# Fitting an antibody Fv to an HMA domain, change by change

The target is an HMA domain-containing protein from Sulfodiicoccus acidiphilus: MSEFRAELTVTDVTCDRCARRVEEALKSLEGVREVKVELLPSGRALVSLSLTRELGEDLIREALRNASAGTRHNYTILHYTVVG

The starting binder is an antibody Fv: VH: QVQLTESGPGLVAPSQSLSITCTVSGFSLSKANVHWVRQPPGKGLEWLVVIKYNDSKLYNSALKSRLSISKDNSKSQVFLKMNSLQTDDTAMYYCARIGFETYWGQGTTLTVSS VL: DIELTQSPATLSVTPGDSVSLSCRASQSYLGLVHWYQQKSHESPRLLIKYTDVLESGIPSRFSGSGSGTDFTLSINSVETEDFGMYFCQQLYSNILTFGGGTKLEIK

Here is the predicted structure of the unmutated complex.
């Protein structure tokens, strides 16, 4: 059972392949139960997380940076909000 | 149905304290961040404070010395206190759930007048 | 600290006109705004979230755009019910910032 929800907007997520990279990168973090990625018309994604513990924004930022490494993309966070 | 309802004293004298309560229904305060926002007559919206799901708090820096906020999750109530009221604290006071879902209360009017 | 500057302060139009309302942020890294409508003696009503996502139940004549520091709310063919105040808003690290508002009024 998840105890927390988080939401973030991520830049440069422009297609289904980007969305999958983001999903897989965030799913691999300890404490992440579910990841939902919705592509926005502006080349951004709205990402929803179900979490078993609170995660720091820096941990998520690093995972996204690693997921974009070696690609033409740069996945960065515009906002991050967490609630229990 | 999600609902937020503010209740407060309506009229207070200068130098007194404001105490207003936001009663919520349709969601748990342990799963939401609740903000207070005020609006002076004919003017814009001014953010006051948030109390987060985990009870942490962030205040408008210009008003921080006069504000306090707390909540009781079991009663579904958020409590705002503002000290040392002045006439320019006259405003409509709103509580709002903002973030994942956005809901505003109807507001409660505070008039500070001698 | 983030400041949001809205222009114009007042916009007078005839029903059927199409209009654009401007919101400018003092910092470019946020890249997002939300838009609210407020009619007299009512609570703010969310119209647009995350710059360009229409809130459920809001008419499609409303749209949002922008990036960086410059954001626009557009109303295609203004209707009489659209007159009122419009505010842009940012949420960053759980802090809310509001623009000063634009009054949309009948010419």
């Amino acid at each position: 059972m998840s105890e927390f929800r988080a939401e973030l907007t991520v830049t440069d997520v422009t297609c289904d392949r980007c969305a999958r990279r983001v999903e897989e990168a965030l799913k691999s973090l300890e404490g992440v139960r579910e990841v939902k990625v919705e592509l926005l018309p502006s080349g951004r994604a709205l990402v929803s997380l179900s979490l078993t513990r609170e995660l720091g924004e820096d941990l998520i930022r690093e995972a996204l940076r690693n997921a974009s490494a070696g690609t033409r993309h740069n996945y960065t966070i515009l906002h991050y909000t967490v609630v229990g | 149905q999600v609902q937020l309802t503010e209740s407060g004293p309506g009229l207070v004298a200068p130098s007194q304290s404001l105490s207003i309560t936001c009663t919520v229904s349709g969601f748990s305060l342990s799963k939401a961040n609740v903000h207070w926002v005020r609006q002076p007559p004919g003017k814009g919206l001014e953010w006051l404070v948030v109390i987060k799901y985990n009870d942490s708090k962030l205040y408008n820096s210009a008003l921080k010395s006069r504000l306090s906020i707390s909540k009781d999750n079991s009663k579904s109530q958020v409590f705002l206190k503002m000290n040392s009221l002045q006439t320019d604290d006259t405003a409509m006071y709103y509580c709002a759930r903002i973030g994942f879902e956005t809901y505003w209360g109807q507001g409660t009017t505070l008039t500070v007048s001698s | 600290d983030i400041e949001l500057t809205q222009s114009p302060a007042t916009l007078s139009v005839t029903p059927g006109d199409s209009v654009s309302l401007s919101c400018r942020a003092s910092q470019s890294y946020l890249g997002l705004v939300h838009w609210y409508q407020q009619k007299s003696h009512e609570s703010p009503r969310l119209l647009i979230k995350y710059t360009d996502v229409l809130e459920s139940g809001i008419p499609s004549r409303f749209s949002g755009s922008g990036s960086g520091t410059d954001f626009t709310l557009s109303i295609n063919s203004v209707e009489t019910e659209d007159f009122g105040m419009y505010f842009c808003q940012q949420l960053y690290s759980n802090i809310l910032t509001f623009g000063g508002g634009t009054k949309l009024e009948i010419k």

Numbering runs sequentially along each chain and follows no antibody scheme. All structures and binding outcomes here are computed, and none is measured.

The site lies mostly on the target's strands. Heavy-chain Tyr53 rests against Phe4 and the C-terminal residues Val82 to Gly84, while heavy-chain Phe100 covers Arg5 to Glu7, Thr81 and Val83. Target Arg5 forms a salt bridge with heavy-chain Glu101. The light chain meets the adjoining surface, where nonpolar Leu40, Leu46 and Leu78 lie among polar Glu7, Thr9, Ser42, Arg44 and His79.

Each candidate is built from the best design so far, the incumbent, and compared with it.

## 1. Light-chain positions 30, 91 and 92

The light chain takes p.Leu30Tyr in CDR-L1, with p.Leu91Asp and p.Tyr92Arg in CDR-L3. Leu30 grazes target Leu78, Leu91 grazes Thr81, and Tyr92 has no lasting contact.

Predicted binding improves, and all three changes carry forward. Tyr30 brushes target Leu78, Asp91 brushes His79, and Arg92 finds no steady partner. Light-chain Tyr50 now also presses against Glu7. These modest shifts do not reveal which change helps.

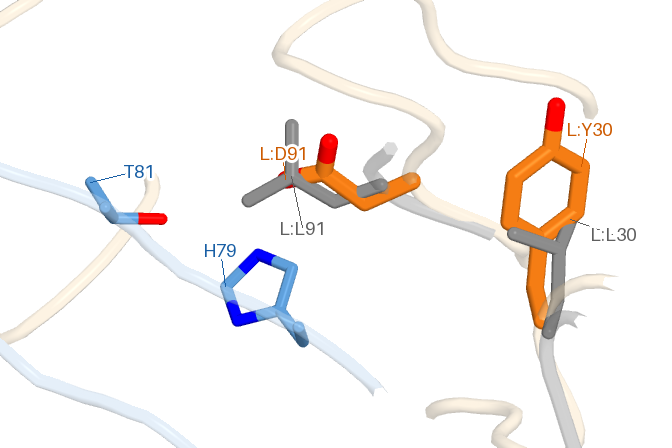
Light-chain p.Leu30Tyr and p.Leu91Asp near target His79 and Thr81, with old side chains gray, new ones orange and target residues blue. The close-ups each come from a single predicted structure, whose polar contacts are dashed; the text goes by what most predictions agree on, which may be fewer bonds.

## 2. Heavy-chain position 52, light-chain 29 and 32

Heavy-chain p.Lys52Glu in CDR-H2 joins light-chain p.Tyr29Phe and p.Leu32Asp in CDR-L1. Of the old residues, only Leu32 steadily touches the target, at Thr9 and Leu78.

Modelled binding is far worse than the incumbent's, and no reliable pose emerges. A short carboxylate may be costly to shield from water beside Leu78, though the other changes could contribute.

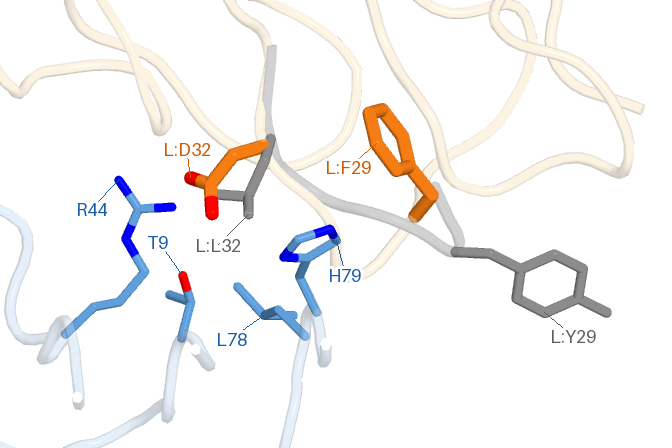
Light-chain p.Leu32Asp and p.Tyr29Phe, laid onto the earlier pose, with target Thr9, Arg44, Leu78 and His79.

## 3. Light-chain position 53

Light-chain p.Val53Thr alters a CDR-L2 valine that rests on target Leu40.

The prediction places this candidate far below the incumbent, without a dependable pose. Threonine keeps valine's shape but trades a methyl for a hydroxyl, suggesting that this contact needs a nonpolar partner.

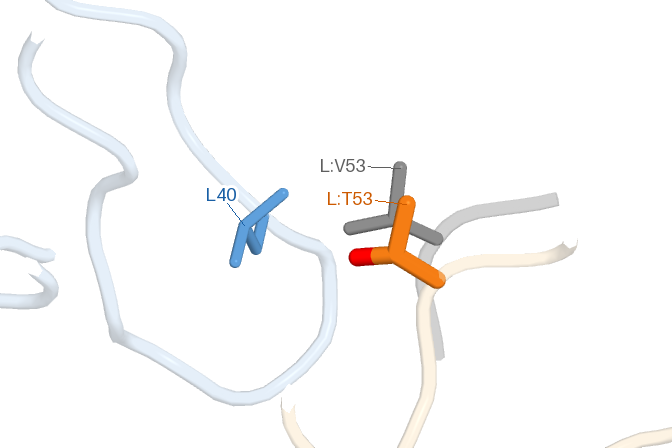
Light-chain p.Val53Thr beside target Leu40.

## 4. Heavy-chain position 53, light-chain 32 and 50

Heavy-chain p.Tyr53Phe in CDR-H2 accompanies light-chain p.Leu32Arg and, in CDR-L2, p.Tyr50Phe. Besides packing, Tyr53 hydrogen-bonds to target Glu54 and Tyr50 to Glu7. Leu32 lies against Thr9 and Leu78.

Computed binding is severely impaired, and the pose is uncertain. Phenylalanine lacks the hydroxyl that both glutamate bonds use, and Arg32 may repel target Arg44. Either effect could matter.

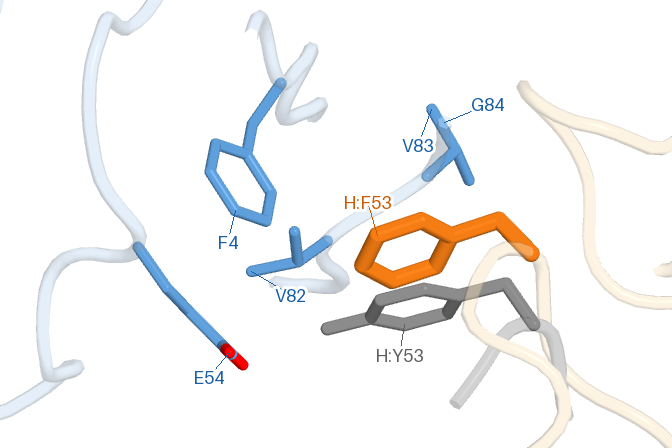
Heavy-chain p.Tyr53Phe with target Phe4, Glu54 and Val82 to Gly84.

## 5. Heavy-chain positions 30, 33 and 97

The heavy chain takes p.Ser30Thr and p.Asn33Leu in CDR-H1, plus p.Arg97Glu in CDR-H3. Ser30 skims target Gly84, Asn33 skims Thr81 and Val83, and Arg97 sits near the similarly charged Arg5.

These changes leave a much weaker predicted binder with no settled pose. Reversing the charge near Arg5 looks attractive, but any benefit may be outweighed by disturbed loops. The changes cannot be judged separately.

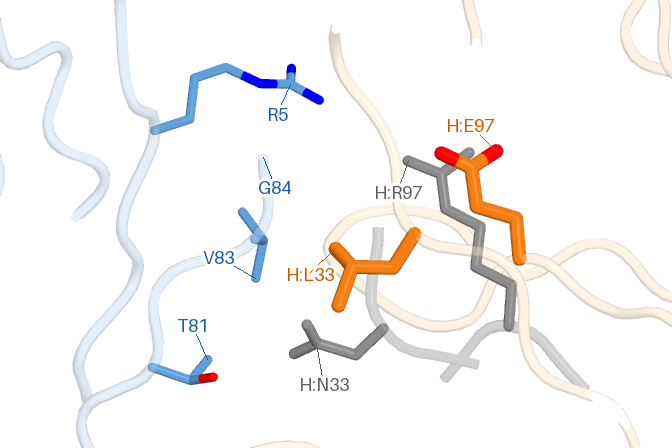
Heavy-chain p.Asn33Leu and p.Arg97Glu with target Arg5, Thr81, Val83 and Gly84.

## 6. Light-chain positions 31 and 32

Light-chain p.Gly31Leu and p.Leu32Val alter neighbours in CDR-L1. Gly31 lightly touches target Arg44 and Leu78, while Leu32 sits on Thr9 and Leu78.

This candidate is predicted to associate more readily and becomes the incumbent. Leu31 only grazes Leu78, but Val32 fits against Leu78 and His79. Light-chain Tyr30 now settles onto Leu78, and light-chain Asp91 hydrogen-bonds to His79. Together, the changes appear to seat the surrounding loops better.

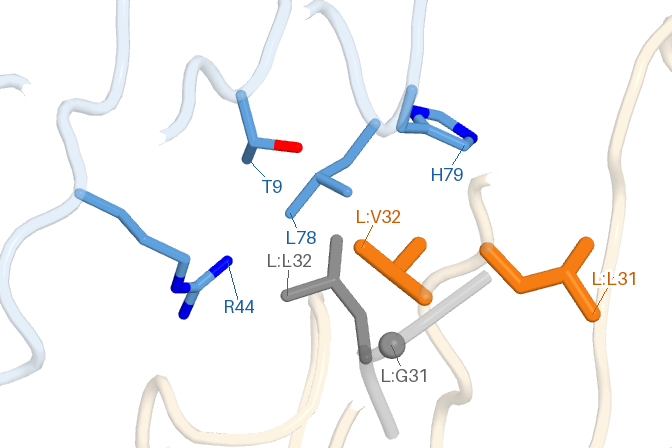
Light-chain p.Leu32Val and p.Gly31Leu with target Thr9, Arg44, Leu78 and His79.

## 7. Heavy-chain position 33

Heavy-chain p.Asn33His replaces an asparagine that just reaches target Val82 and Val83.

Predicted binding worsens sharply. His33 gains a hydrogen bond to the Val82 backbone and packs against Val83, while light-chain Tyr50 loses a backbone hydrogen bond to Arg44. The contacts do not explain so large a drop, although the bulkier ring may strain the fit.

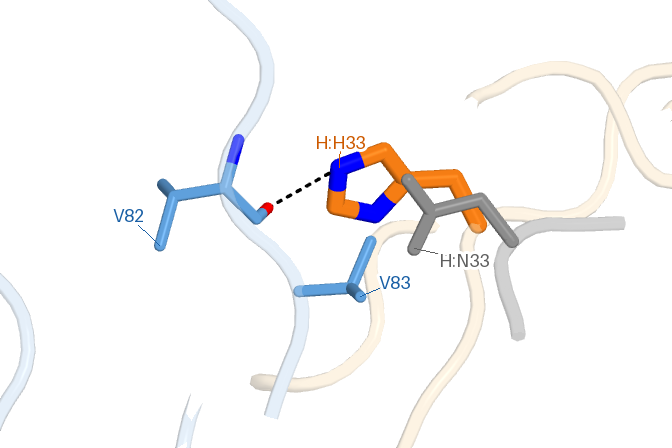
Heavy-chain p.Asn33His beside target Val82 and Val83.

## 8. Light-chain positions 30 and 32

Light-chain p.Tyr30Ser replaces a ring lying on target Thr76 and Leu78, and p.Val32Glu replaces the valine against Leu78 and His79.

Modelled binding is on par with that of the incumbent, which stays. Ser30 scarcely reaches Leu78. Glu32 packs against Thr9, Leu78 and His79, hydrogen-bonds to Thr9 and forms a salt bridge with Arg44. Light-chain Lys49 also pairs with Glu7, and light-chain Asp52 meets Pro41. These gains may offset the lost ring, so charge at position 32 can be tolerated.

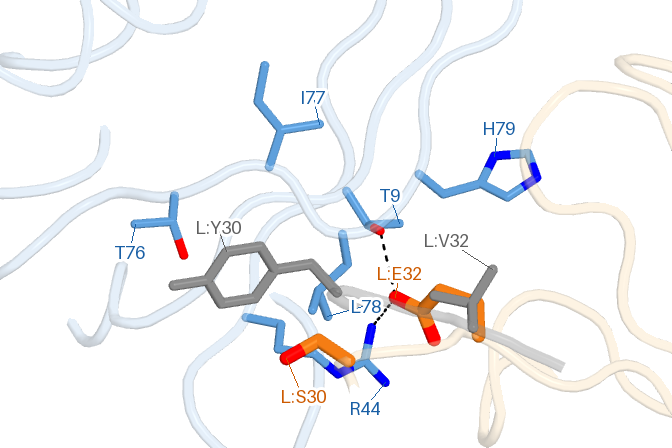
Light-chain p.Val32Glu and p.Tyr30Ser with target Thr9, Arg44 and Thr76 to His79.

## 9. Heavy-chain position 53, light-chain 52 and 91

Heavy-chain p.Tyr53Asn comes with light-chain p.Asp52Ile and p.Asp91Tyr. Tyr53 spans target Phe4, Glu54 and the C-terminus. Asp52, in CDR-L2, bonds to Ser42 and Arg44, and Asp91 bonds to His79.

The prediction puts the candidate far below the incumbent and yields no trustworthy pose. Losing aromatic packing and several polar bonds at once is a plausible cause.

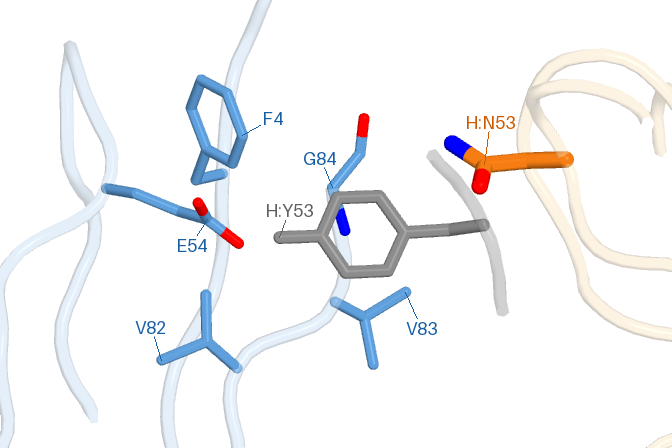
Heavy-chain p.Tyr53Asn with target Phe4, Glu54 and Val82 to Gly84.

## 10. Heavy-chain position 31

Heavy-chain p.Lys31Gln alters a CDR-H1 lysine lying against target Gly84.

Computed binding is impaired, although Gln31 keeps that contact. Gly84 ends the target chain, so lysine's positive charge may be useful near the terminal carboxylate.

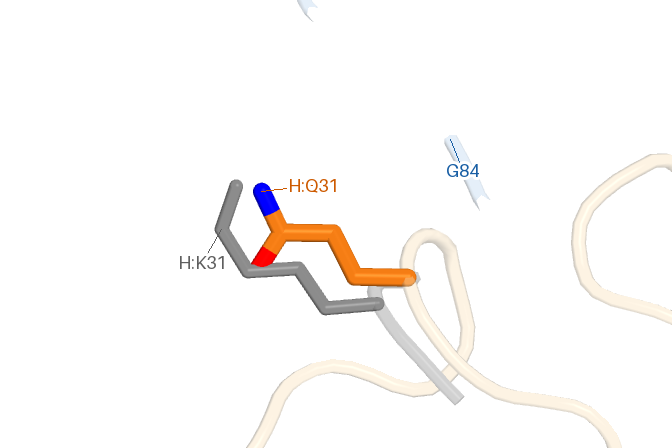
Heavy-chain p.Lys31Gln beside target Gly84.

## 11. Heavy-chain position 33, light-chain 92

Heavy-chain p.Asn33His returns with light-chain p.Arg92Tyr. Asn33 grazes target Val82 and Val83. In this incumbent, Arg92 forms a salt bridge with Glu57 and hydrogen-bonds to the Leu78 backbone.

The pair leaves a far weaker predicted binder that cannot be placed reliably. Tyrosine cannot keep the salt bridge, but His33 alone is already very costly, so the share of Tyr92 is unclear.

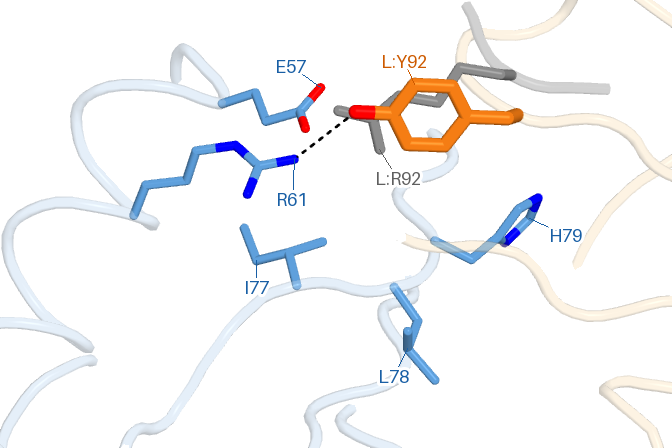
Light-chain p.Arg92Tyr with target Glu57, Arg61 and Ile77 to His79.

## 12. Heavy-chain position 53, light-chain 30 and 91

Heavy-chain p.Tyr53Val joins light-chain p.Tyr30Gln and p.Asp91Gln. Tyr53 covers target Phe4, Glu54 and the C-terminus, Tyr30 covers Thr76 and Leu78, and Asp91 bonds to His79.

The variant is expected to associate much less readily than the incumbent. Val53 reaches only Gly84, Gln30 brushes Leu78, and Gln91 has no steady partner. Heavy-chain Lys31 loses Gly84, and light-chain Tyr50 loses its backbone bond to Arg44. Thinner contact across both chains probably accounts for the drop.

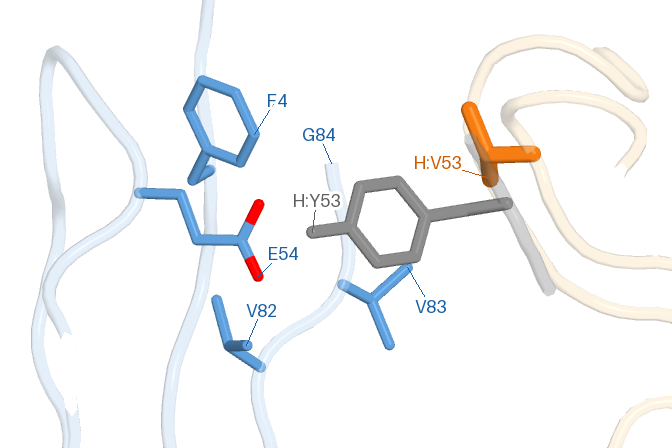
Heavy-chain p.Tyr53Val with target Phe4, Glu54 and Val82 to Gly84.

## 13. Light-chain position 52

Light-chain p.Asp52Tyr replaces an aspartate that hydrogen-bonds to target Ser42 and forms a salt bridge with Arg44.

Predicted binding holds, and the incumbent stays. Tyr52 lies against Leu40, Pro41 and Arg44, apparently trading polar bonds for packing of similar worth. Light-chain Tyr50 again loses its backbone bond to Arg44, which suggests that this loss alone does not explain earlier drops.

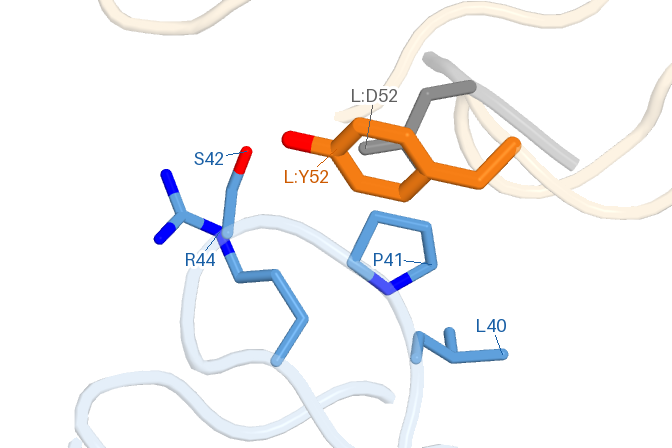
Light-chain p.Asp52Tyr with target Leu40, Pro41, Ser42 and Arg44.

## 14. Heavy-chain positions 31, 33 and 53

The heavy chain takes p.Lys31Thr, p.Asn33Gln and p.Tyr53Phe. All three old residues touch the target's C-terminal stretch, and Tyr53 also meets Phe4 and bonds to Glu54.

Modelled binding is far worse than the incumbent's, with no convincing pose. The missing charge, the missing hydroxyl and the longer side chain at 33 could each contribute.

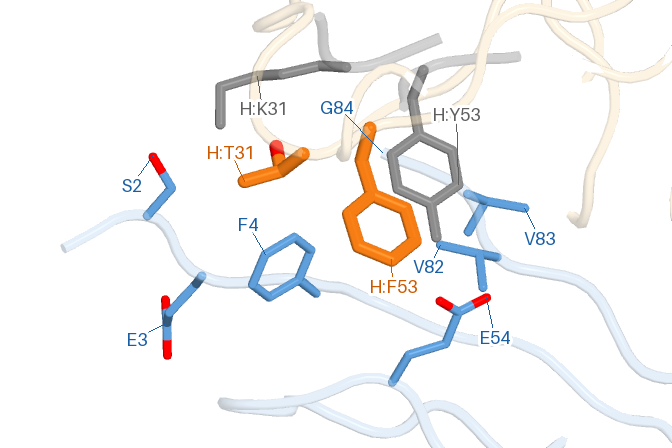
Heavy-chain p.Tyr53Phe and p.Lys31Thr with target Ser2 to Phe4, Glu54 and Val82 to Gly84.

## 15. Light-chain positions 30 and 92

Light-chain p.Tyr30Gln replaces the ring on target Thr76 and Leu78, while p.Arg92Leu replaces the arginine bonded to Glu57 and the Leu78 backbone.

The prediction places this candidate below the incumbent. Gln30 still packs against Leu78, but Leu92 makes no lasting contact, and the light-chain Tyr50 backbone bond to Arg44 disappears. Losing the arginine's bonds may matter, as may losing the ring.

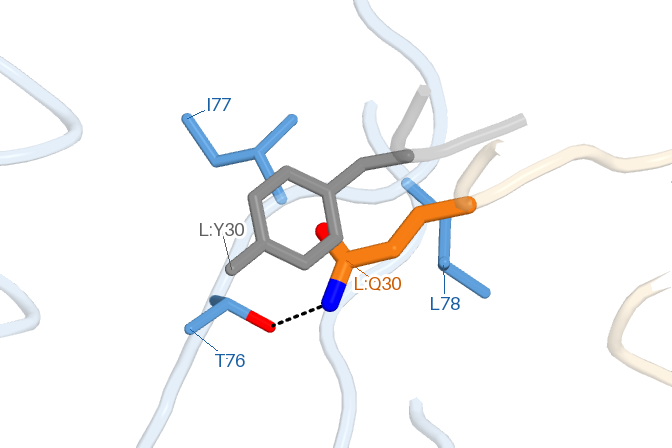
Light-chain p.Tyr30Gln with target Thr76, Ile77 and Leu78.

## 16. Heavy-chain position 100

Heavy-chain p.Phe100Leu alters the CDR-H3 residue lying across target Arg5, Ala6, Glu7, Thr81 and Val83.

Computed binding is improved, making this the incumbent. Leu100 touches the same residues, while light-chain Tyr50 stops packing against Glu7. The contacts offer no clear explanation, though a smaller, flexible side chain may sit more comfortably on these strands.

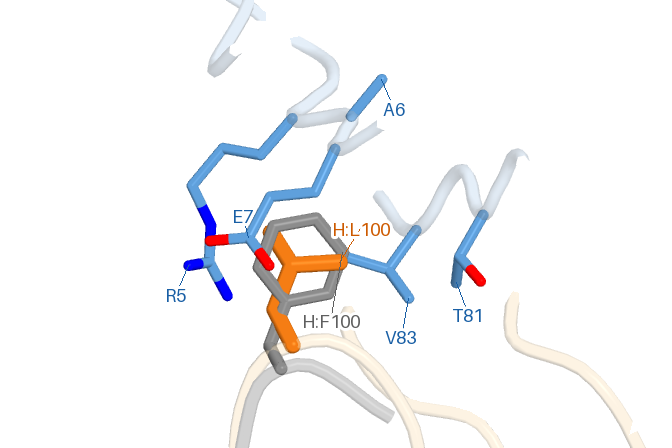
Heavy-chain p.Phe100Leu with target Arg5 to Glu7, Thr81 and Val83.

## 17. Heavy-chain positions 30 and 53

Heavy-chain p.Ser30Ala accompanies p.Tyr53Lys. Ser30 skims target Gly84, while Tyr53 covers Phe4 and the C-terminus and bonds to Glu54.

The changes leave a much weaker predicted binder whose pose is unresolved. Lysine could in principle pair with Glu54, but it probably cannot replace the broad ring. A contribution from Ala30 remains possible.

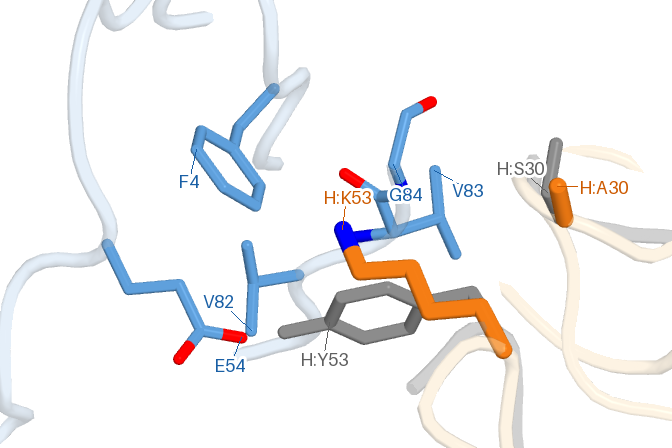
Heavy-chain p.Tyr53Lys and p.Ser30Ala, laid onto the earlier pose, with target Phe4, Glu54 and Val82 to Gly84.

## 18. Heavy-chain positions 53 and 100, light-chain 31

Heavy-chain p.Tyr53Val and p.Leu100Ile join light-chain p.Leu31Val. Tyr53 spans target Phe4, Glu54 and the C-terminus, Leu100 covers Arg5 to Glu7, Thr81 and Val83, and Leu31 grazes Leu78.

The variant is predicted to associate less readily than the incumbent. Val53 retains only Gly84, Ile100 loses Thr81, and Val31 still grazes Leu78. Light-chain Asp91 also stops packing against His79. Reduced packing is the likely cause, though no single change is isolated.

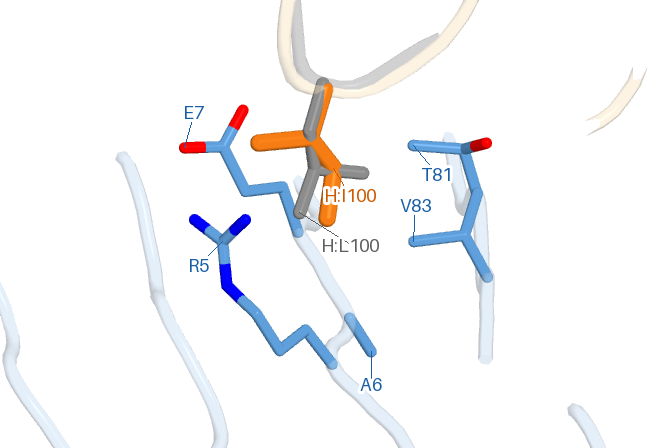
Heavy-chain p.Leu100Ile with target Arg5 to Glu7, Thr81 and Val83.

## What this target wants from a binder

The best design overall is candidate 16: VH: QVQLTESGPGLVAPSQSLSITCTVSGFSLSKANVHWVRQPPGKGLEWLVVIKYNDSKLYNSALKSRLSISKDNSKSQVFLKMNSLQTDDTAMYYCARIGLETYWGQGTTLTVSS VL: DIELTQSPATLSVTPGDSVSLSCRASQSYYLVVHWYQQKSHESPRLLIKYTDVLESGIPSRFSGSGSGTDFTLSINSVETEDFGMYFCQQDRSNILTFGGGTKLEIK

It carries heavy-chain p.Phe100Leu and light-chain p.Leu30Tyr, p.Gly31Leu, p.Leu32Val, p.Leu91Asp and p.Tyr92Arg. Its predicted binding is far better than the starting design's, and its interface is modelled with confidence.

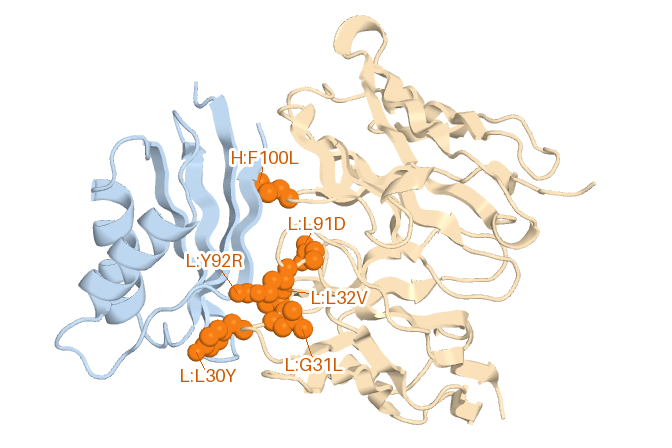
The final complex, with the target pale blue, the binder pale orange and side chains that differ from the start as orange spheres.

On the heavy chain, the predictions favor leucine at 100 across the target's strands and lysine at 31 beside Gly84. They also favor tyrosine at 53, with its ring on Phe4 and the C-terminus and its hydroxyl at Glu54. Every candidate replacing it fares worse, although none changes it alone. Glu101 pairs with target Arg5 but is never varied.

On the light chain, they favor nonpolar Val53 against target Leu40, and the combination of aromatic Tyr30, compact Val32 and hydrogen-bonding Asp91 around Leu78 and His79. Tyr50 supplies a hydroxyl to Glu7. Arg92 seems worth keeping, though it is not among the final design's steady contacts. Position 52 accepts aspartate or tyrosine, and 32 accepts glutamate alongside Ser30.

The predictions argue against threonine at light-chain 53, histidine at heavy-chain 33, a neutral replacement for heavy-chain Lys31, and removing several established contacts at once.